Q: The target is the phosphate-specific transport system accessory protein PhoU from Candidatus Enteromonas.

Target sequence: MENRVEKSLLSIRGQLTKLAFASVSALKKSKQALKTLDKPLCRQIIDGDAEIDAMEEALEKECFSVLLLDSPFAADFLFVSSSLKMITDLERIGDYAVDVAEEVFYLPEGQKLHLDDLELLFDYVLDLLSVAVDAFLNSDLEKARSLSRLDDKIDRLFVKVRQDIAKGLGEKSIDPEEGIVASLIAKYLERVADHAVNIGEWVDYAKTGAHQNS

Starting minibinder: SEEKEEKREELERLKRMIEAAEELLEWVEENGKDDLRDLLDEYGDDFGDDHASLVKALLSFDSEEAAMKFIKNMLEIFKNYEKKLEEELKQ

Predicted complex (target, then binder):
Amino acid sequence: MENRVEKSLLSIRGQLTKLAFASVSALKKSKQALKTLDKPLCRQIIDGDAEIDAMEEALEKECFSVLLLDSPFAADFLFVSSSLKMITDLERIGDYAVDVAEEVFYLPEGQKLHLDDLELLFDYVLDLLSVAVDAFLNSDLEKARSLSRLDDKIDRLFVKVRQDIAKGLGEKSIDPEEGIVASLIAKYLERVADHAVNIGEWVDYAKTGAHQNS
Amino acid sequence: SEEKEEKREELERLKRMIEAAEELLEWVEENGKDDLRDLLDEYGDDFGDDHASLVKALLSFDSEEAAMKFIKNMLEIFKNYEKKLEEELKQ
Repeated sequence: MENRVEKSLLSIRGQLTKLAFASVSALKKSKQALKTLDKPLCRQIIDGDAEIDAMEEALEKECFSVLLLDSPFAADFLFVSSSLKMITDLERIGDYAVDVAEEVFYLPEGQKLHLDDLELLFDYVLDLLSVAVDAFLNSDLEKARSLSRLDDKIDRLFVKVRQDIAKGLGEKSIDPEEGIVASLIAKYLERVADHAVNIGEWVDYAKTGAHQNS
Repeated sequence: SEEKEEKREELERLKRMIEAAEELLEWVEENGKDDLRDLLDEYGDDFGDDHASLVKALLSFDSEEAAMKFIKNMLEIFKNYEKKLEEELKQ
């Protein structure tokens, strides 16, 4: 009984680490695919989602097996339940990586997005996500609680990106399809940032059971 | 089959845990917002295994507000999984 729970917790932590890195990698690849208009890479990202989904389902089932069959004590209960929350956020992040890859196919042939602030937004969101994942996997409360400052920068940059797109459309320096794609990608990145903040909050949840955003 | 039977047993355990969490949430909202420790002392002998484990988890929180948020979050997780298991058993 005790031995089985310990083995399950180690397995959950290991699988969660693999899932988190796979989700981060998918988003990094989507940035690269967007930057270079690499449609074969877009296809790889889209097709690879099925394997990530299978990892998520298997891990979710193991988490519920522990919660329902092994009646874990409070600290282990909190870890497994916080892991279930993180799985949900990682699933959404993987979905948004696919959404970014799908938008590349709508760009006019050979037409790269030349919006410096969108690329900067992508970089900030990847940094936020990497910090959030690292904080969760290392149970680092200080790092988790520091996410708000980077998220504030992302919020301001998102507003600026929207303004840049509107200006480019009005000045006809970007074509309408380019503007639509950029707008959707900026929104997807804003959604990823929300999920990265949630991941940081699950670090607190795992230690205290409290959700900080309330 | 044995696989489906095991899944049905899992679903029944999940339903009992959901019911326990809902009952505790309602009780805390009505009676024990200020002192969850008294809740466990008063009802501890009457709880089954599902309630007792959940009440012990609730006592690990710093505040009753945090404990209620934990129950609500766990209910969302459990209910989503309940729907998933029910769909799988229809197949």

A: All structures and binding effects here are predictions, as none of these binders has been made or tested.

Q: What do binder mutations L14A in helix 1, S60L in helix 3 and F61L in the following loop do?

A: Originally, Leu14 rests on target Leu68, Ser60 grazes target Ala74 and Leu78, and Phe61 meets target Leu78, Thr208 and Gly209. The mutant scores above the start and becomes the current lead. Leu60 covers target Ala74, Ala75, Leu78 and Thr208, while Leu61 meets target Leu78 and Tyr205. Burying this largely nonpolar patch may help, though no mutation is isolated.

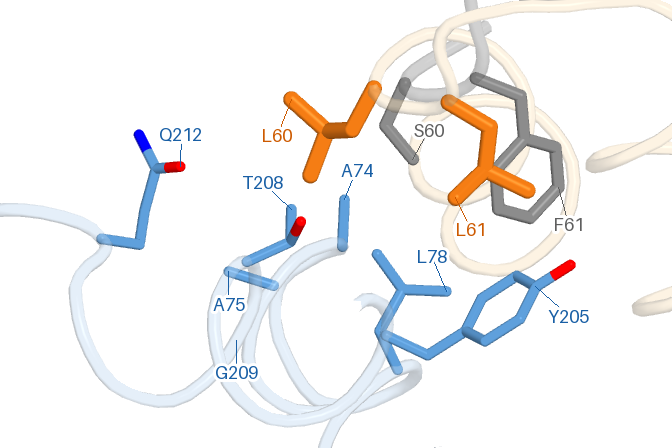
S60L and F61L near target Ala74, Leu78 and Tyr205, with old side chains gray, new ones orange and target residues blue. Each close-up shows one of several predicted models, with close polar atoms joined by dashes; the description keeps to bonds found in a majority of the models.

Q: What about A14G with K84P in helix 4?

A: Ala14 brushes target Leu68, and Lys84 forms a salt bridge with target Glu60. This mutant scores far below the current lead. No reliable binding pose emerges, plausibly because glycine and proline both destabilize helices.

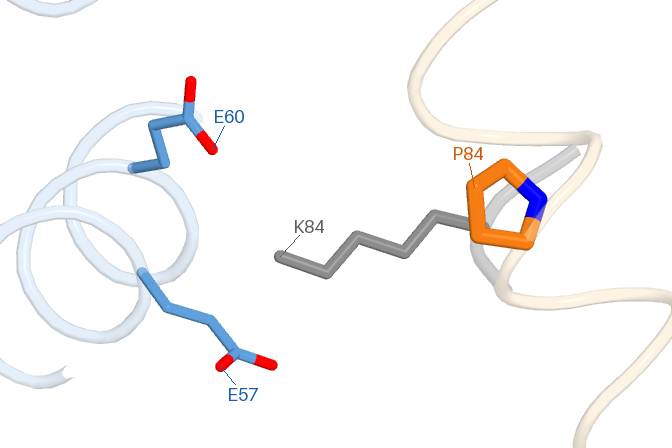
K84P near target Glu57 and Glu60.

Q: And A57I in helix 3 with N73Q in helix 4?

A: Ala57 nestles against target Ala74, Phe77 and Leu78; Asn73 hydrogen-bonds to target Lys85 and touches target Trp202. The pair is predicted to impair binding severely. The binder's placement becomes uncertain, perhaps because the larger side chains crowd the interface.

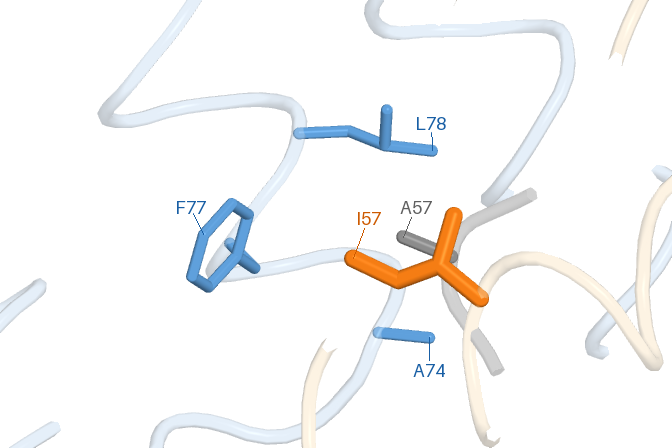
A57I beside target Ala74, Phe77 and Leu78.

Q: How do R13K in helix 1 and A66K in helix 4 fare?

A: Arg13 lies against target Leu68 and Leu69, hydrogen-bonding to the former's backbone. Ala66 makes a backbone hydrogen bond to target Tyr205. The mutations are predicted to improve binding and are carried forward. Lys13 keeps only its packing with target Leu68. Lys66 retains the hydrogen bond, leans on that tyrosine and adds a salt bridge to target Asp204, which may contribute.

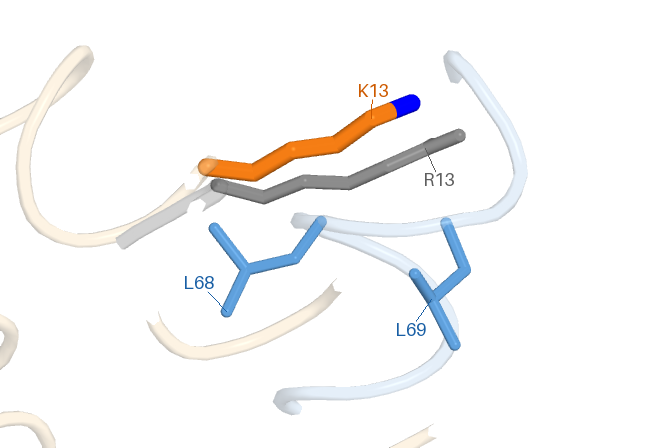
R13K beside target Leu68 and Leu69.

Q: What happens with A14M, L60K and K66Y?

A: Ala14 touches target Leu68, Leu60 covers target Ala74, Ala75 and Leu78, and Lys66 engages target Asp204 and Tyr205. The result scores far below the current lead. There is no dependable pose to interpret, but placing a charge on a nonpolar patch is one possible cost.

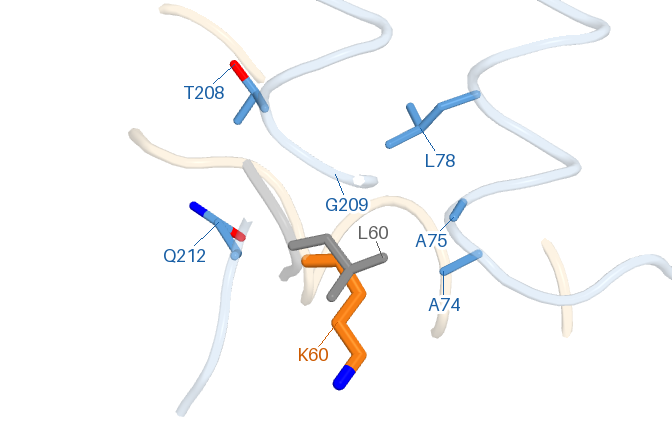
L60K near target Ala74, Ala75 and Leu78.

Q: And E10D in helix 1 with Y81K in helix 4?

A: Glu10 contacts target Leu69, while Tyr81 lies against target Phe64 and Leu68. These changes are predicted to impair binding greatly. Asp10 shifts to target Leu68, Lys81 keeps only target Phe64, and several helix 1 contacts disappear. This hydrophobic surface probably suits an aromatic ring better than lysine.

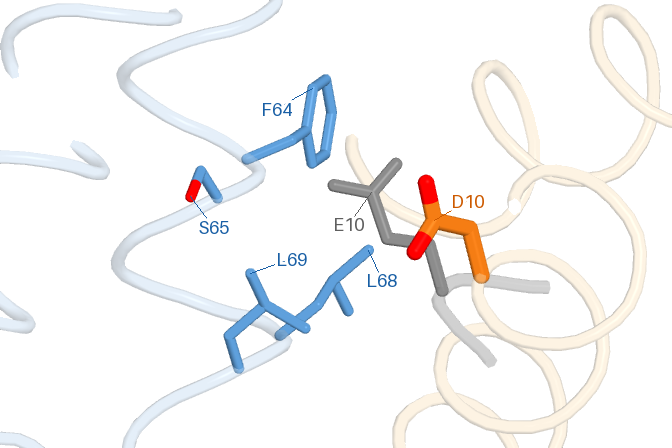
E10D near target Phe64, Leu68 and Leu69.

Q: What of A57F with I77Y in helix 4?

A: Ala57 faces target Ala74, Phe77 and Leu78, and Ile77 meets target Phe64, Leu84 and Lys85. The mutant scores far below the current lead. It cannot be placed confidently, suggesting too little room for one or both rings.

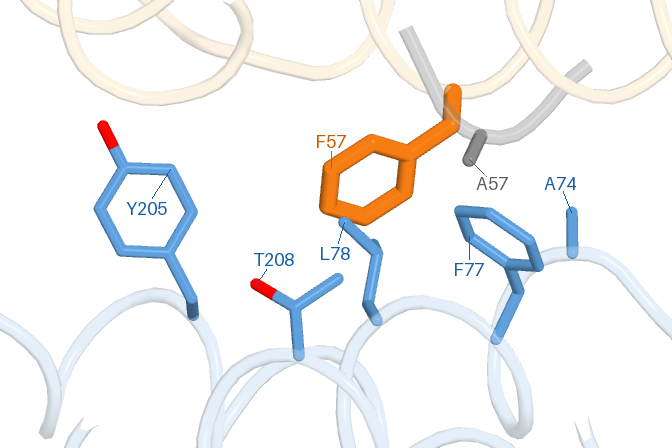
A57F, laid onto the earlier design's pose, near target Ala74, Phe77 and Leu78.

Q: How about L61M with K66Y?

A: Leu61 touches target Leu78 and Tyr205; Lys66 engages target Asp204 and Tyr205. Together they are predicted to impair binding sharply. Met61 retains only target Leu78, and Tyr66 rests on target Tyr205 without the salt bridge or hydrogen bond. These combined losses may explain the drop.

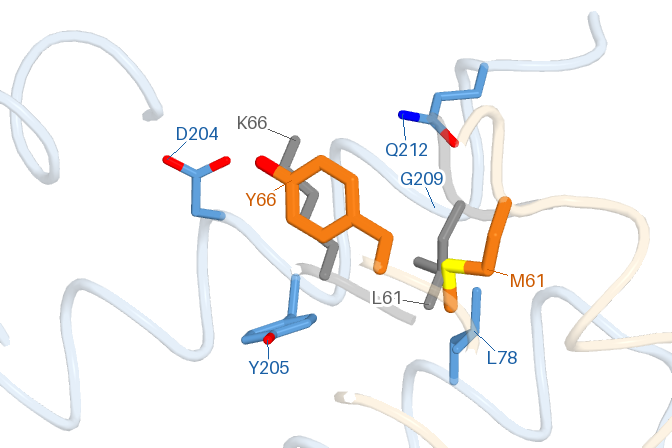
L61M and K66Y near target Leu78, Asp204 and Tyr205.

Q: And K66Q with E88A, both in helix 4?

A: Lys66 pairs with target Asp204, whereas Glu88 sits near the like-charged target Glu57. This scores about level with the current lead, which stays. Gln66 loses the salt bridge but keeps both interactions with target Tyr205, and Ala88 makes no lasting contact. Either the bridge matters little or reduced repulsion offsets its loss.

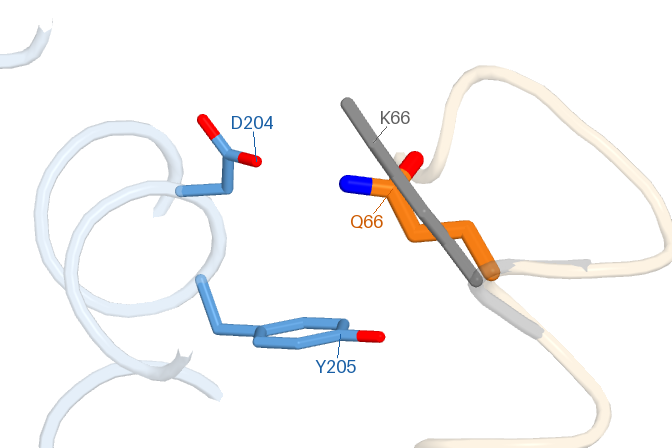
K66Q beside target Asp204 and Tyr205.

Q: What do A57G and L61Y do?

A: Both original residues touch target Leu78, with Ala57 also on target Ala74 and Phe77, and Leu61 on target Tyr205. The mutant scores far below the current lead. Its pose is unresolved; glycine may loosen helix 3, or tyrosine may fit poorly.

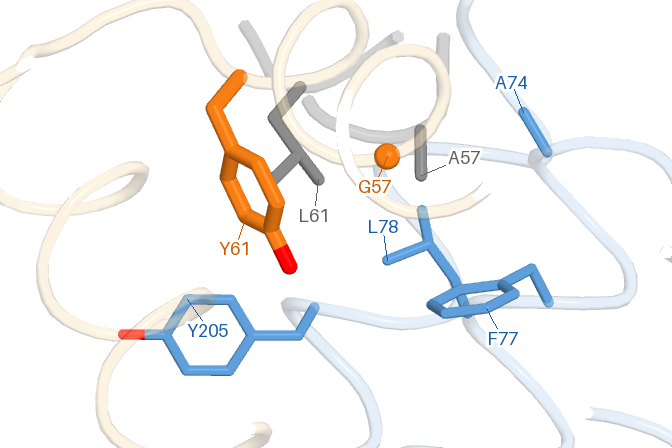
A57G and L61Y near target Phe77, Leu78 and Tyr205.

Q: What about E10Q with F78Y in helix 4?

A: Glu10 touches target Leu69, and Phe78 sits among target Phe64, Leu67, Leu68 and Phe77. The combination is predicted to impair binding heavily. No trustworthy pose results, possibly because a hydroxyl is costly to bury in such oily surroundings.

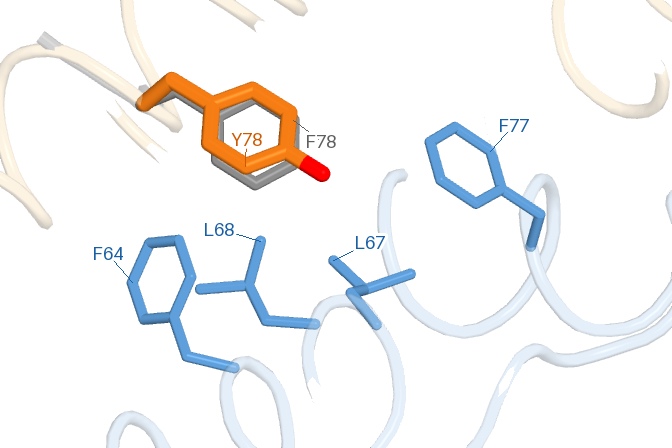
F78Y, laid onto the earlier design's pose, among target Phe64, Leu67, Leu68 and Phe77.

Q: And A57I together with L60K?

A: Ala57 and Leu60 share the patch around target Ala74 and Leu78. This mutant scores far below the current lead. Ile57 keeps alanine's partners, but Lys60 leaves the patch to hydrogen-bond with the backbone of target Gly209, and binder Leu61 loses target Leu78. Reduced hydrophobic coverage is a likely cause.

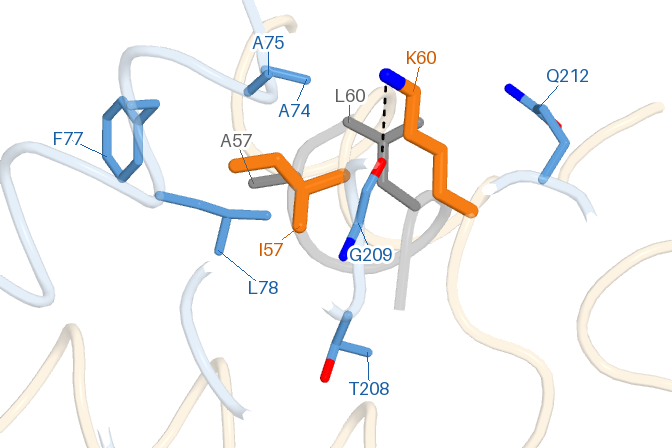
A57I and L60K near target Ala74, Leu78 and Gly209.

Q: How does E10M fare with K56R in helix 3?

A: Glu10 contacts target Leu69, and Lys56 just reaches target Ala74. The mutant scores above the current lead and replaces it. Met10 spans target Phe64, Leu68 and Leu69, while Arg56 lies along target Phe73 and Ala74. Binder Lys84 also gains a salt bridge to target Glu57. Broader nonpolar packing at either mutated site could account for the gain.

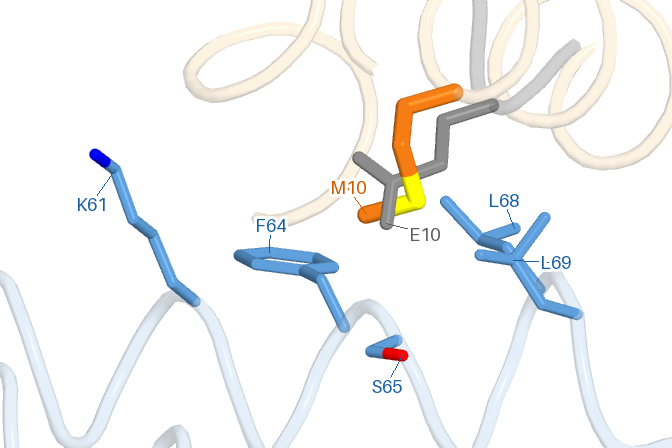
E10M near target Phe64, Leu68 and Leu69.

Q: What of S53G in helix 3 with K84S?

A: Ser53 rests on target Phe77, and Lys84 bridges to target Glu57 and Glu60. Predicted binding is essentially unchanged, so the current lead stays. Gly53 only skims the surface and Ser84 loses both bridges, suggesting that those charge pairs are dispensable.

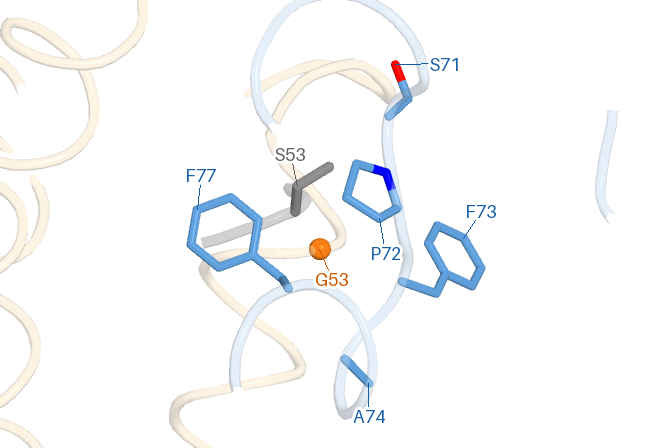
S53G near target Pro72, Phe73, Ala74 and Phe77.

Q: And K66Q with F70I in helix 4?

A: Lys66 engages target Asp204 and Tyr205; Phe70 reaches target Phe77, Leu78, Ser81, Trp202 and Tyr205. The pair scores far below the current lead. Ile70 retains only target Leu78 and Tyr205, and Gln66 loses the salt bridge and hydrogen bond. Since K66Q is tolerated alongside E88A, the missing ring is the likelier cause.

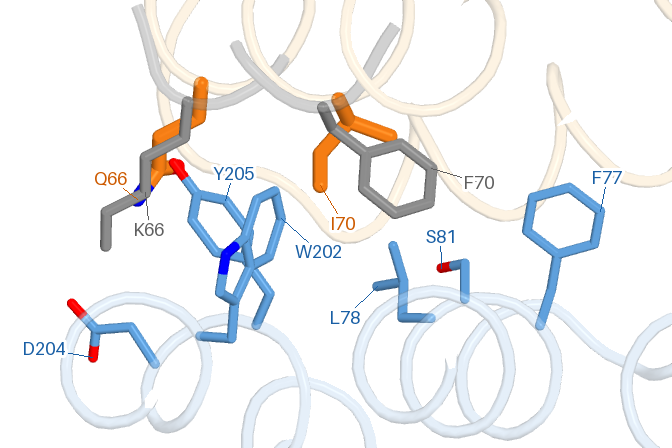
F70I and K66Q near target Phe77, Trp202, Asp204 and Tyr205.

Q: What happens with N73V and I77L?

A: Asn73 hydrogen-bonds to target Lys85 and touches target Trp202, while Ile77 meets target Phe64, Leu84 and Lys85. These mutations are predicted to improve binding and join the current lead. Val73 keeps both partners without the hydrogen bond, and Leu77 keeps only target Leu84. The contacts do not explain the gain.

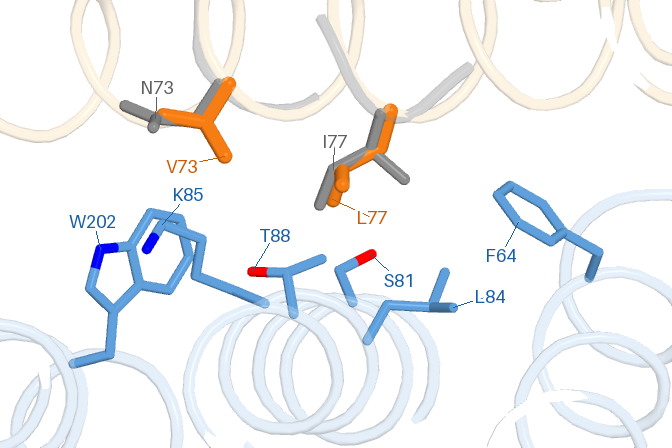
N73V and I77L near target Leu84, Lys85 and Trp202.

Q: How about A21M, D50N and K69R, in helices 1, 3 and 4?

A: Ala21 has no stable contact, and Asp50 grazes target Leu68. Lys69 pairs with target Glu201 and lies against target Trp202 and Tyr205. The mutant scores about even with the current lead and is not kept. Met21 stays unengaged, Asn50 hydrogen-bonds to target Leu68 and Ser71, and Arg69 keeps only the salt bridge. Gains and losses may cancel.

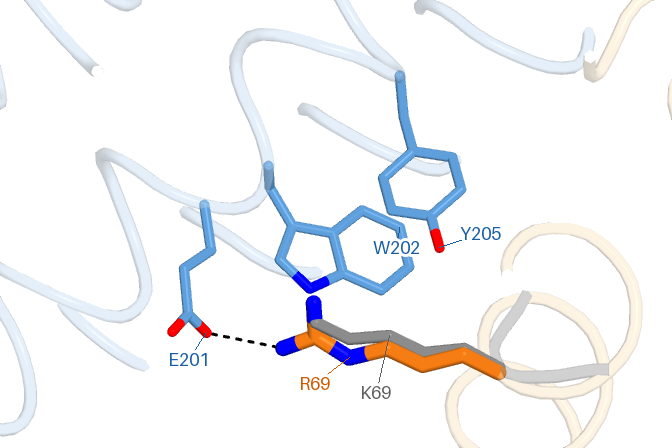
K69R near target Glu201, Trp202 and Tyr205.

Q: Which design is best overall?

A: The one carrying E10M, R13K, L14A, K56R, S60L, F61L, A66K, N73V and I77L. It scores far above the start, with a confidently predicted interface.

Final sequence: SEEKEEKREMLEKAKRMIEAAEELLEWVEENGKDDLRDLLDEYGDDFGDDHASLVRALLLLDSEEKAMKFIKVMLELFKNYEKKLEEELKQ

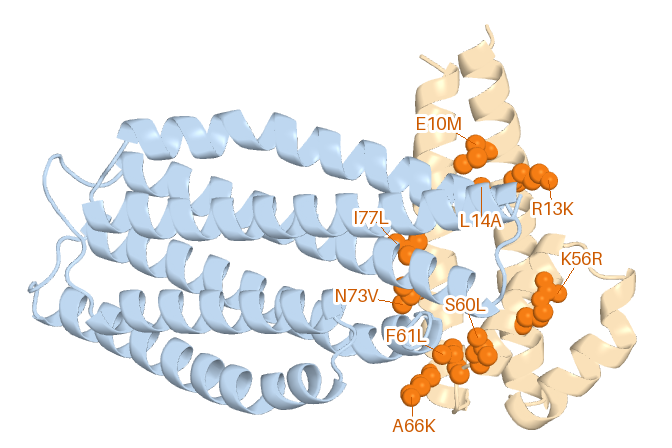
The final complex, with the target pale blue, the binder pale orange and side chains differing from the start as orange spheres.

Q: What does this target want from a binder?

A: The predictions favor closely fitted hydrophobic coverage, although grouped mutations leave individual contributions uncertain. The target patch around Phe64, Leu68 and Leu69 suits binder Met10 and the aromatic Phe78 and Tyr81. Target Ala74, Phe77 and Leu78 suit a small alanine at binder position 57, leucines at 60 and 61, and phenylalanine at 70. Aliphatic residues at binder positions 73 and 77 fit beside target Leu84 and Lys85. Binder Lys66 complements target Asp204 and Tyr205, though salt bridges appear less important than packing.

The predictions disfavor combinations that put lysine at binder position 60 or 81, extra bulk at 57, tyrosine at 66, 77 or 78, or isoleucine at 70, as well as those that risk the helices with glycine at 14 or 57 or proline at 84.